Minibinder design against an AbrB/MazE/SpoVT family protein

The target is an AbrB/MazE/SpoVT family DNA-binding domain-containing protein from Dehalococcoidia.

Target sequence: MPQMERGGKYVFGWSQVSQGGVVVIPGEAIQEYGLNPGTEVTLISGSNSSGGFVVAIKSLLKQSKMGSILTDLPDLDNEQTEEGRIFVLRDRKYCRSRVGNNNTLELKPQVLEAFNITPGDRLLSVRGSYIGLSMISKGLIVKCAKRHSELECY

Starting binder: MILEIEFKTEEELKKYDKYAFFIEKKYDKYKIILLFDFDPDVITVEFKKEKNMKEFKKELKKL

Predicted structure:
């Protein structure tokens, strides 16, 4: 059941960024998006109002109307490109990443810096779209979620 | 040219899907280059020219 029924956005729970830059993806989000270990994702910086970042499934992003991002940044789609290398397009930052064996994302120091994330921060996992999970640090939905002590933190 | 449509209240957020659907239907008419709807509280739309954005904003206000 969505914790934020008004506004149409489902909240999966919180994730705290470890000192090593590791974020656990909530189980419901894993299931909804198919974010199994080994899944290639594109990380995309969030909006100024919500912060954080988006976890977009690379194969779905490529097939969508937003596939032009990969056409405009071809190295983002290249397996030889280092995971966590930051690309910039139209005021947003992008990098390659991959879901780890423990349903985690490892955010390298350059990724943390690019997305303005500090170890210890809590990110709220929210349904962004059918192809991207949003992990946000601020804004309306975060403010509302803080009133719901029943939400798990991973 | 980039337009950000921010949803600042719970009541406004209820309109998110209506706005996203409207933008998808008007993609070619307003020469939209990109619809970014991953953010849960903002829809970002990029237009080819400022003229397209200005015309779109007028129609958007009728919603």
């Amino acid at each position: 059941m969505p914790q934020m029924e008004r506004g149409g956005k489902y909240v999966f729970g919180w994730s705290q960024v470890s000192q090593g830059g590791v974020v656990v993806i909530p189980g419901e989000a894993i299931q909804e998006y198919g974010l199994n270990p080994g899944t290639e994702v594109t990380l995309i910086s969030g909006s100024n109002s919500s912060g954080g970042f988006v976890v977009a499934i690379k194969s779905l992003l490529k097939q969508s109307k937003m596939g032009s991002i990969l056409t405009d940044l071809p190295d983002l789609d290249n397996e030889q490109t280092e995971e966590g290398r930051i690309f910039v397009l139209r005021d947003r930052k992008y990098c390659r990443s991959r879901v780890g064996n423990n349903n985690t994302l490892e955010l390298k120091p350059q990724v943390l810096e690019a997305f303005n994330i500090t170890p210890g921060d809590r990110l709220l996992s929210v349904r962004g779209s059918y192809i991207g999970l949003s992990m946000i640090s601020k804004g309306l939905i975060v403010k509302c979620a803080k009133r719901h002590s029943e939400l798990e933190c991973y | 040219m980039i337009l950000e449509i921010e949803f600042k209240t719970e009541e406004e957020l209820k309109k998110y899907d209506k706005y996203a659907f409207f933008i998808e239907k008007k993609y070619d008419k307003y020469k939209i280059i990109l619809l970014f709807d991953f953010d849960p509280d903002v829809i970002t739309v990029e237009f080819k020219k400022e003229k397209n954005m200005k015309e779109f904003k007028k129609e958007l206000k009728k919603l």

All structures and binding effects here are computed rather than measured, and may be mistaken.

1. Leu13Ser/Tyr27Arg/Pro40Gln. In the binder's first helix, Leu13 packs against target Leu140 and Ile141, and Tyr27 against target Lys65; loop residue Pro40 nestles among target Lys9, Val126, Ser134, Ile136 and Ile141. The modelled interface deteriorates, and the starting binder remains the working design. No reliable pose emerges, perhaps because polar side chains now face a largely hydrophobic patch.

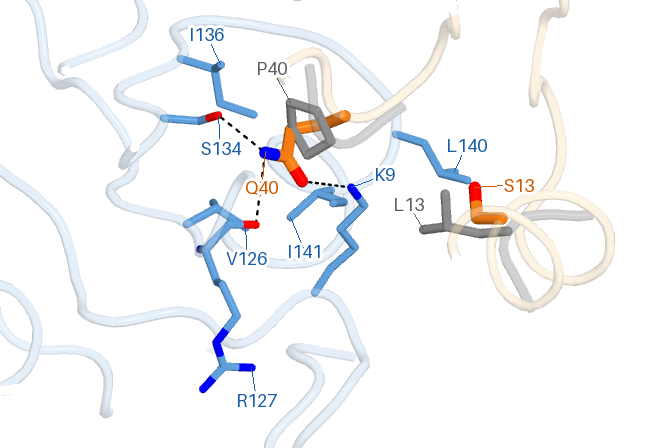
Pro40Gln and Leu13Ser, with old side chains gray, new ones orange, and target residues including Ile136, Leu140 and Ile141 blue. Dashes in these pictures mark polar contacts in a single prediction; some don't hold up in repeat predictions, and the text doesn't count them.

2. Thr9Asn/Asp37Pro/Asn52Ile. Loop residues Thr9 and Asp37 graze the target, at Leu140 and at Met66, Gly128 and Ser129 respectively; Asn52, in the second helix, has no lasting contact. Predicted affinity is essentially unchanged, and the swaps are dropped. Pro37 packs against target Met66 while binder Leu34 leaves it, so gains and losses may cancel.

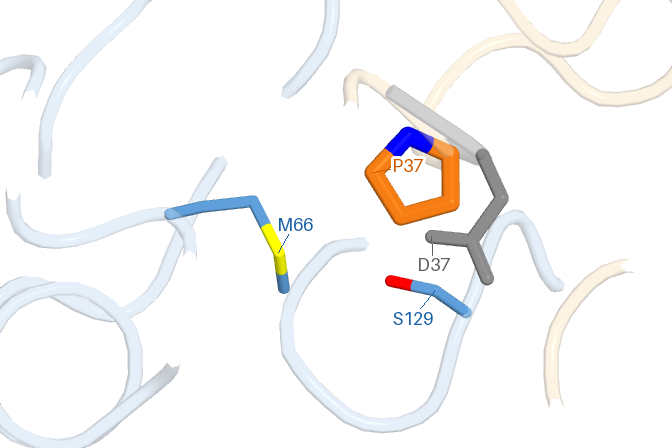
Asp37Pro with target Met66 and Ser129.

3. Glu6Met/Leu34Phe/Asp37Ser. Glu6, on the first strand, brushes target Ser49. Leu34, on the second, rests on target Met66, which Asp37 skims. The combination is predicted to strengthen binding and becomes the working design. Phe34 reaches target Ile69 and Arg90, Ser37 and binder Leu35 cover Met66, and Met6 stays peripheral. Broader packing is a plausible cause, though this design cannot separate the swaps.

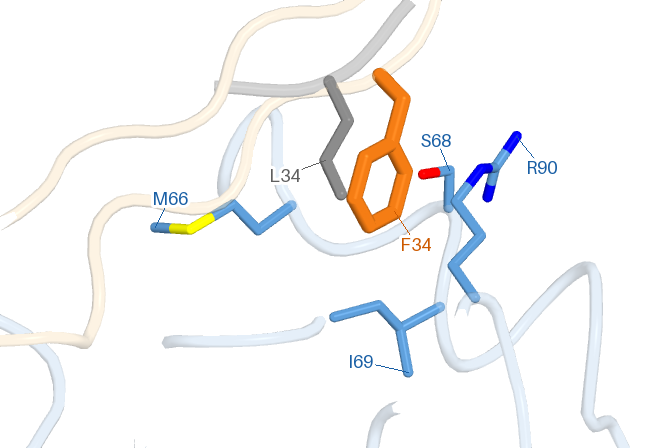
Leu34Phe with target Met66, Ser68, Ile69 and Arg90.

4. Tyr16Phe/Leu35Gln/Phe36Met. Tyr16, in the first helix, lies against target Lys9. On the second strand, Leu35 contacts target Met66, and Phe36 contacts target Ile44 and Arg92. This design is inferior by the score and is set aside. Phe16 keeps its contact, but Gln35 and Met36 only graze the target, suggesting that the strand's nonpolar packing has loosened.

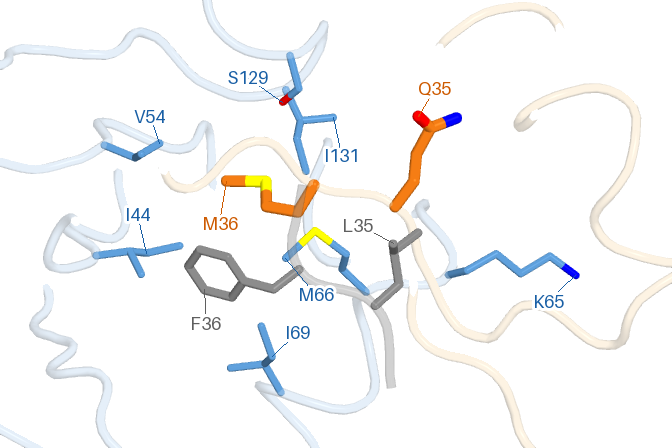
Phe36Met and Leu35Gln with target Ile44, Lys65, Met66 and Ile69.

5. Phe36Tyr adds a hydroxyl to the ring beside target Ile44 and Arg92. The modelled interface holds level, so Phe36 stays. Tyr36 keeps Arg92 and trades Ile44 for target Ile69, apparently an even exchange.

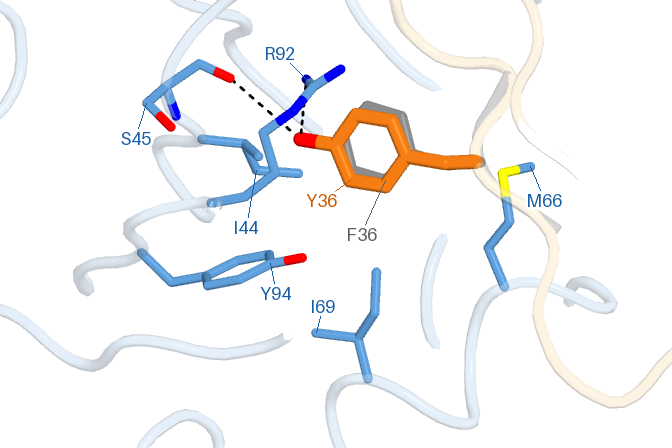
Phe36Tyr with target Ile44, Ile69 and Arg92.

6. Asp17Gln/Leu35Trp/Phe36Gly. Asp17, in the first helix, has no steady partner, while Leu35 and Phe36 cover target Met66, Ile44 and Arg92. The swaps are expected to reduce affinity sharply and are discarded. The binder has no dependable pose. Glycine may leave a cavity and destabilize the strand, and tryptophan may crowd its neighbours.

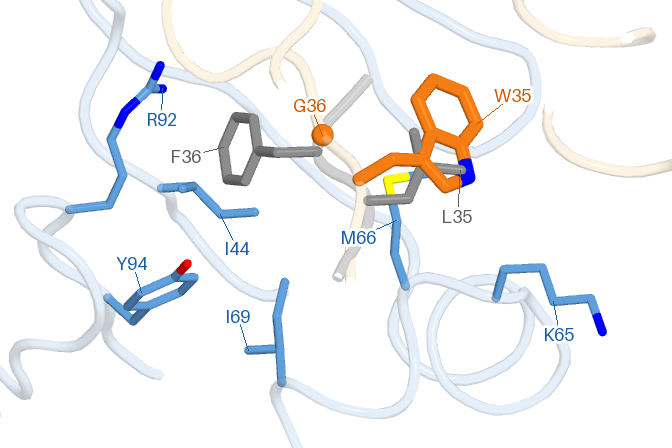
Phe36Gly and Leu35Trp, overlaid on the working design's pose, with target Ile44, Met66 and Arg92.

7. Phe34Tyr alters the ring that packs against target Ile69 and Arg90. Predicted affinity decreases, and Phe34 is retained. Tyr34 holds Arg90 but loses Ile69, possibly because the ring shifts to keep its hydroxyl in water.

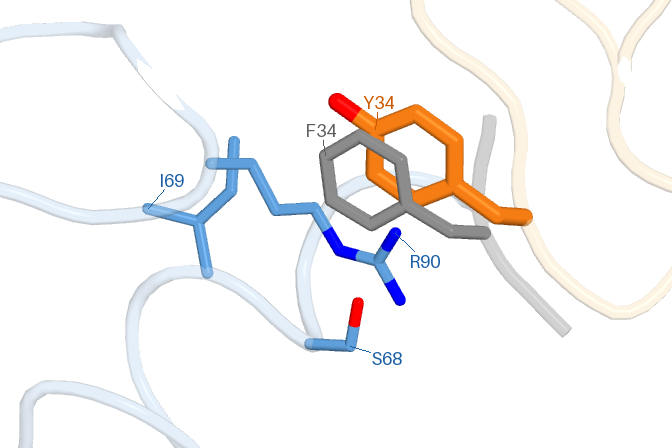
Phe34Tyr with target Ser68, Ile69 and Arg90.

8. Asp17Val/Tyr27Leu/Pro40Lys. Asp17 still lacks a partner, Tyr27 leans on target Lys65, and Pro40 touches target Lys9, Ser50, Ser134, Ile136 and Ile141. The modelled interface deteriorates badly, leaving the working design as it is. No convincing pose is found. Lysine would put a charge against the isoleucines and remove proline's rigidity, although both designs that replace Pro40 also replace Tyr27.

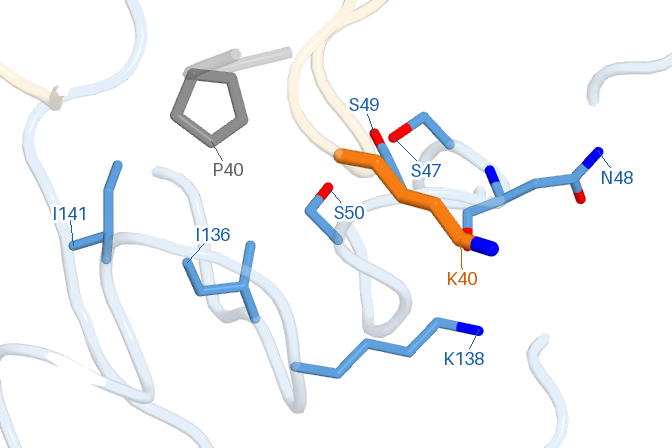
Pro40Lys, overlaid on the working design's pose, with target Ser50, Ile136, Lys138 and Ile141.

9. Leu13Ile/Glu24Lys/Leu35Met. Leu13 contacts target Leu140 and Ile141, Glu24 in the same helix meets target Lys65, and Leu35 sits on target Met66. The set is predicted to weaken binding and is not kept. Ile13 preserves its packing, but Lys24 leaves Lys65 and Met35 only brushes Met66. Those losses, perhaps with repulsion between the lysines, seem to outweigh a new salt bridge from binder Glu10 to target Arg147.

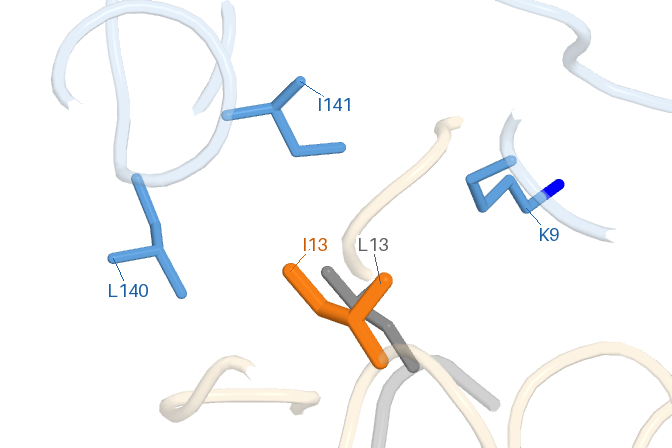
Leu13Ile with target Lys9, Leu140 and Ile141.

10. Phe38Leu. This loop residue fills a hydrophobic pocket lined by target Ile44, Val54, Ala56, Leu61, Met66 and Ile131, and its backbone hydrogen-bonds to target Ser134. Predicted affinity increases, and Leu38 enters the working design. It keeps the hydrogen bond but packs against just Val54, Met66 and Ile131. Contacts alone do not explain the gain; the smaller side chain may fit with less strain.

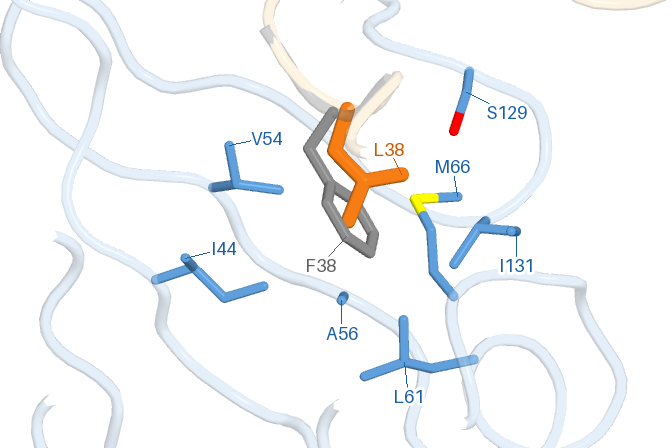
Phe38Leu with target Ile44, Val54, Ala56, Leu61, Met66 and Ile131.

11. Leu35Ile moves the branch point of the side chain lying on target Met66. The score is about the same, and Leu35 remains. Ile35 only skims target Lys65 and Met66, so close packing here may be dispensable.

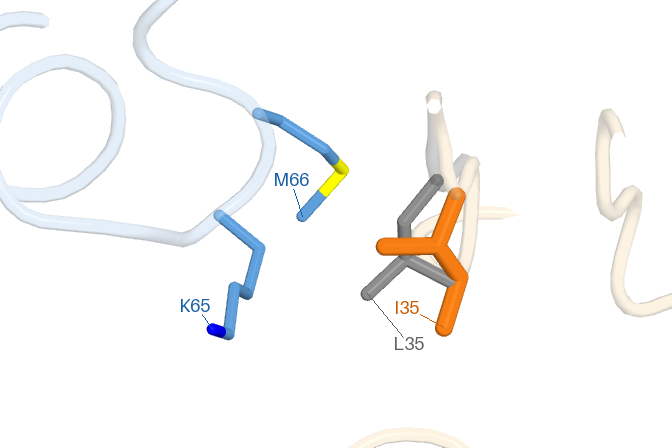
Leu35Ile with target Lys65 and Met66.

12. Asp41Asn removes the charge from a loop residue that hydrogen-bonds to target Ser49. It is predicted to weaken binding greatly, so Asp41 is kept. The pose shifts: Asn41 lies against target Ile141, binder Phe34 leaves target Ile69 and Arg90, and binder Tyr27 leaves target Lys65. A carboxylate accepts hydrogen bonds more strongly than an amide and probably anchors the binder on this serine-rich loop.

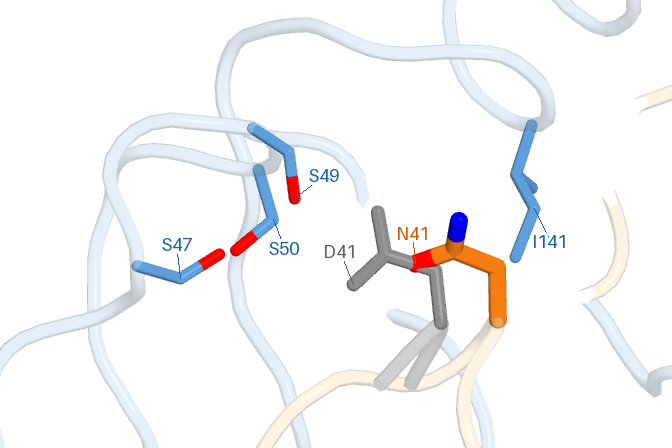
Asp41Asn with target Ser47, Ser49, Ser50 and Ile141.

13. Tyr16Arg/Glu24Gly/Phe36Leu. Tyr16 packs against target Lys9, Glu24 against target Lys65, and Phe36 against target Ile44, Ile69 and Arg92. Together the swaps are expected to enhance affinity, and all are carried forward. Arg16 hydrogen-bonds to the backbone of target Gly128, Leu36 retains Ile44 and Arg92, and Gly24 makes scant contact. Arg16 sits near the like charge of Lys9, but binder Asp17 now forms a salt bridge with that lysine. This polar network may account for the gain, though no swap is tested alone.

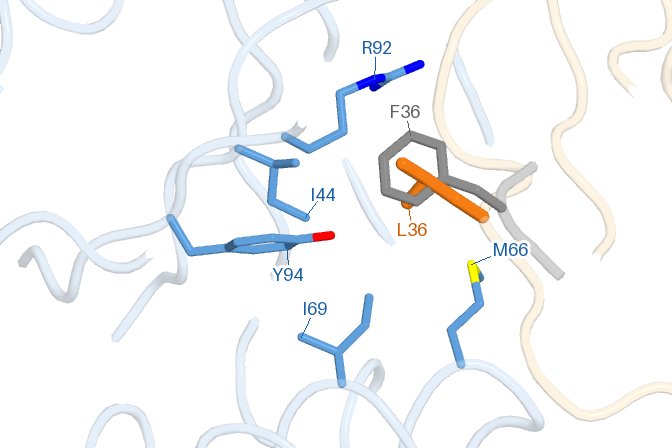
Phe36Leu with target Ile44, Met66, Ile69 and Arg92.

14. Arg16Glu/Asp17Arg/Glu46Leu. Arg16 bonds to target Gly128, Asp17 pairs with target Lys9, and Glu46, on the third strand, forms a salt bridge with target Arg90. The result is far inferior by the score and is abandoned. Its pose is uncertain, plausibly because two charge pairs and a backbone hydrogen bond are removed at once.

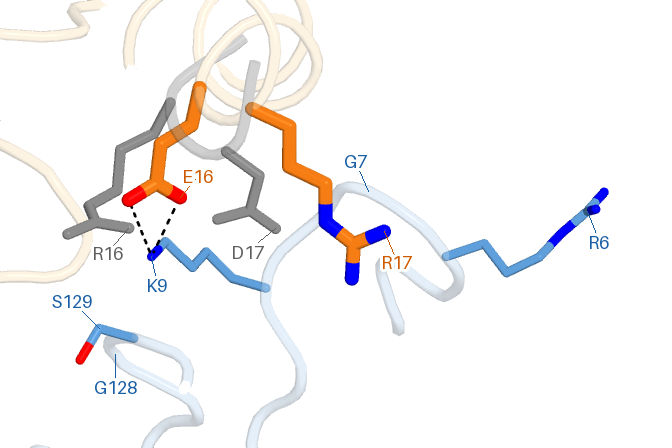
Arg16Glu and Asp17Arg with target Lys9, Gly128 and Ser129.

15. Phe34Leu/Leu38Phe/Asp41Ser. Phe34 covers target Ile69 and Arg90, Leu38 occupies the pocket at target Val54, and Asp41 now hydrogen-bonds to target Ser47, Ser49 and Ser50. Predicted affinity decreases steeply, and the working design stands. No trustworthy pose results. Two swaps restore starting residues, and serine is probably too short and too weak an acceptor to replace the aspartate.

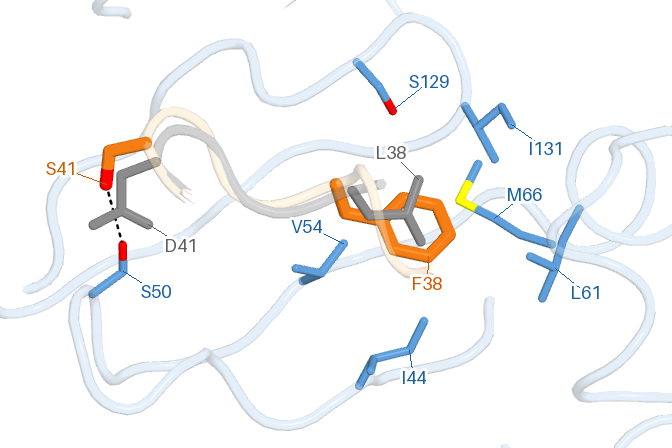
Leu38Phe and Asp41Ser with target Ser50, Val54, Met66 and Ile131.

16. Lys8Arg/Leu36Lys/Leu38Ile. Loop residue Lys8 grazes target Leu140, Leu36 contacts target Ile44 and Arg92, and Leu38 contacts target Val54, Met66 and Ile131. The modelled interface deteriorates severely, and none of the swaps is adopted. The binder cannot be placed with confidence. Lys36 would bring a positive charge beside Arg92, and β-branched Ile38 may fit the pocket poorly.

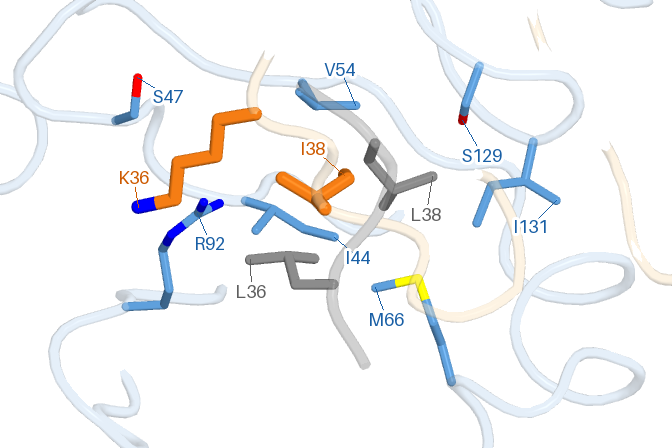
Leu38Ile and Leu36Lys with target Ile44, Val54, Met66, Arg92 and Ile131.

17. Phe34Leu, on its own, replaces the ring spanning target Ile69 and Arg90. The swap is expected to reduce affinity greatly, so Phe34 stays. Leu34 touches Arg90 but, like tyrosine earlier, misses Ile69. Reaching both seems to matter, which suggests that Phe34 contributes to the gain in design 3.

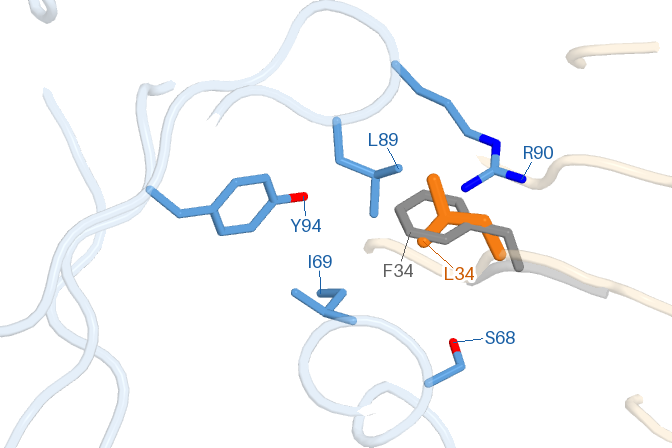
Phe34Leu with target Ser68, Ile69 and Arg90.

Design 13 is the best overall, with a confidently modelled interface and a score far superior to the start. It carries Glu6Met/Tyr16Arg/Glu24Gly/Leu34Phe/Phe36Leu/Asp37Ser/Phe38Leu.

Final binder: MILEIMFKTEEELKKRDKYAFFIGKKYDKYKIIFLLSLDPDVITVEFKKEKNMKEFKKELKKL

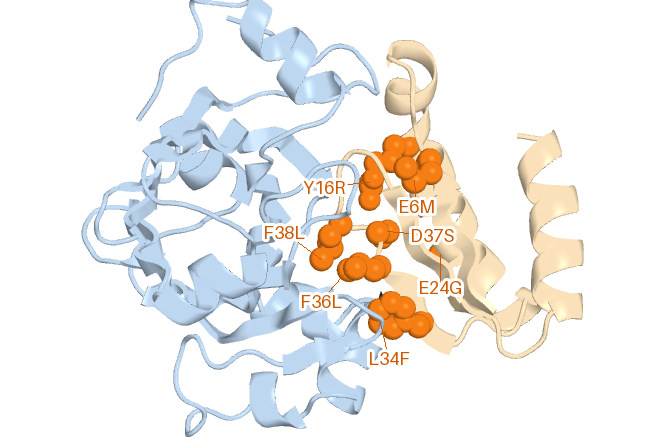
The final complex, with the target pale blue, the binder pale orange, and side chains that differ from the start as orange spheres.

The predictions favor a binder whose second strand and following loop offer well-fitted nonpolar side chains, flanked by acidic anchors. Single swaps give the clearest guidance: phenylalanine at binder position 34 against target Ile69 and Arg90, leucine at 38 in the pocket of target Val54, Met66 and Ile131, and aspartate at 41 against target Ser47, Ser49 and Ser50. Position 35 accepts leucine or isoleucine, and 36 accepts leucine, phenylalanine or tyrosine.

Combined swaps less directly support keeping binder Leu13 and Pro40 on the patch around target Ile141, Tyr27 on target Lys65, Arg16 at target Gly128, and Asp17 and Glu46 opposite target Lys9 and Arg90. Binder Asp39 pairs with target Arg92 but is never varied. The predictions disfavor leucine or tyrosine at 34 and a neutral residue at 41. More tentatively, they argue against glycine or lysine at 36, polar residues at 13 or 40, and losing the acids that face the target's basic side chains.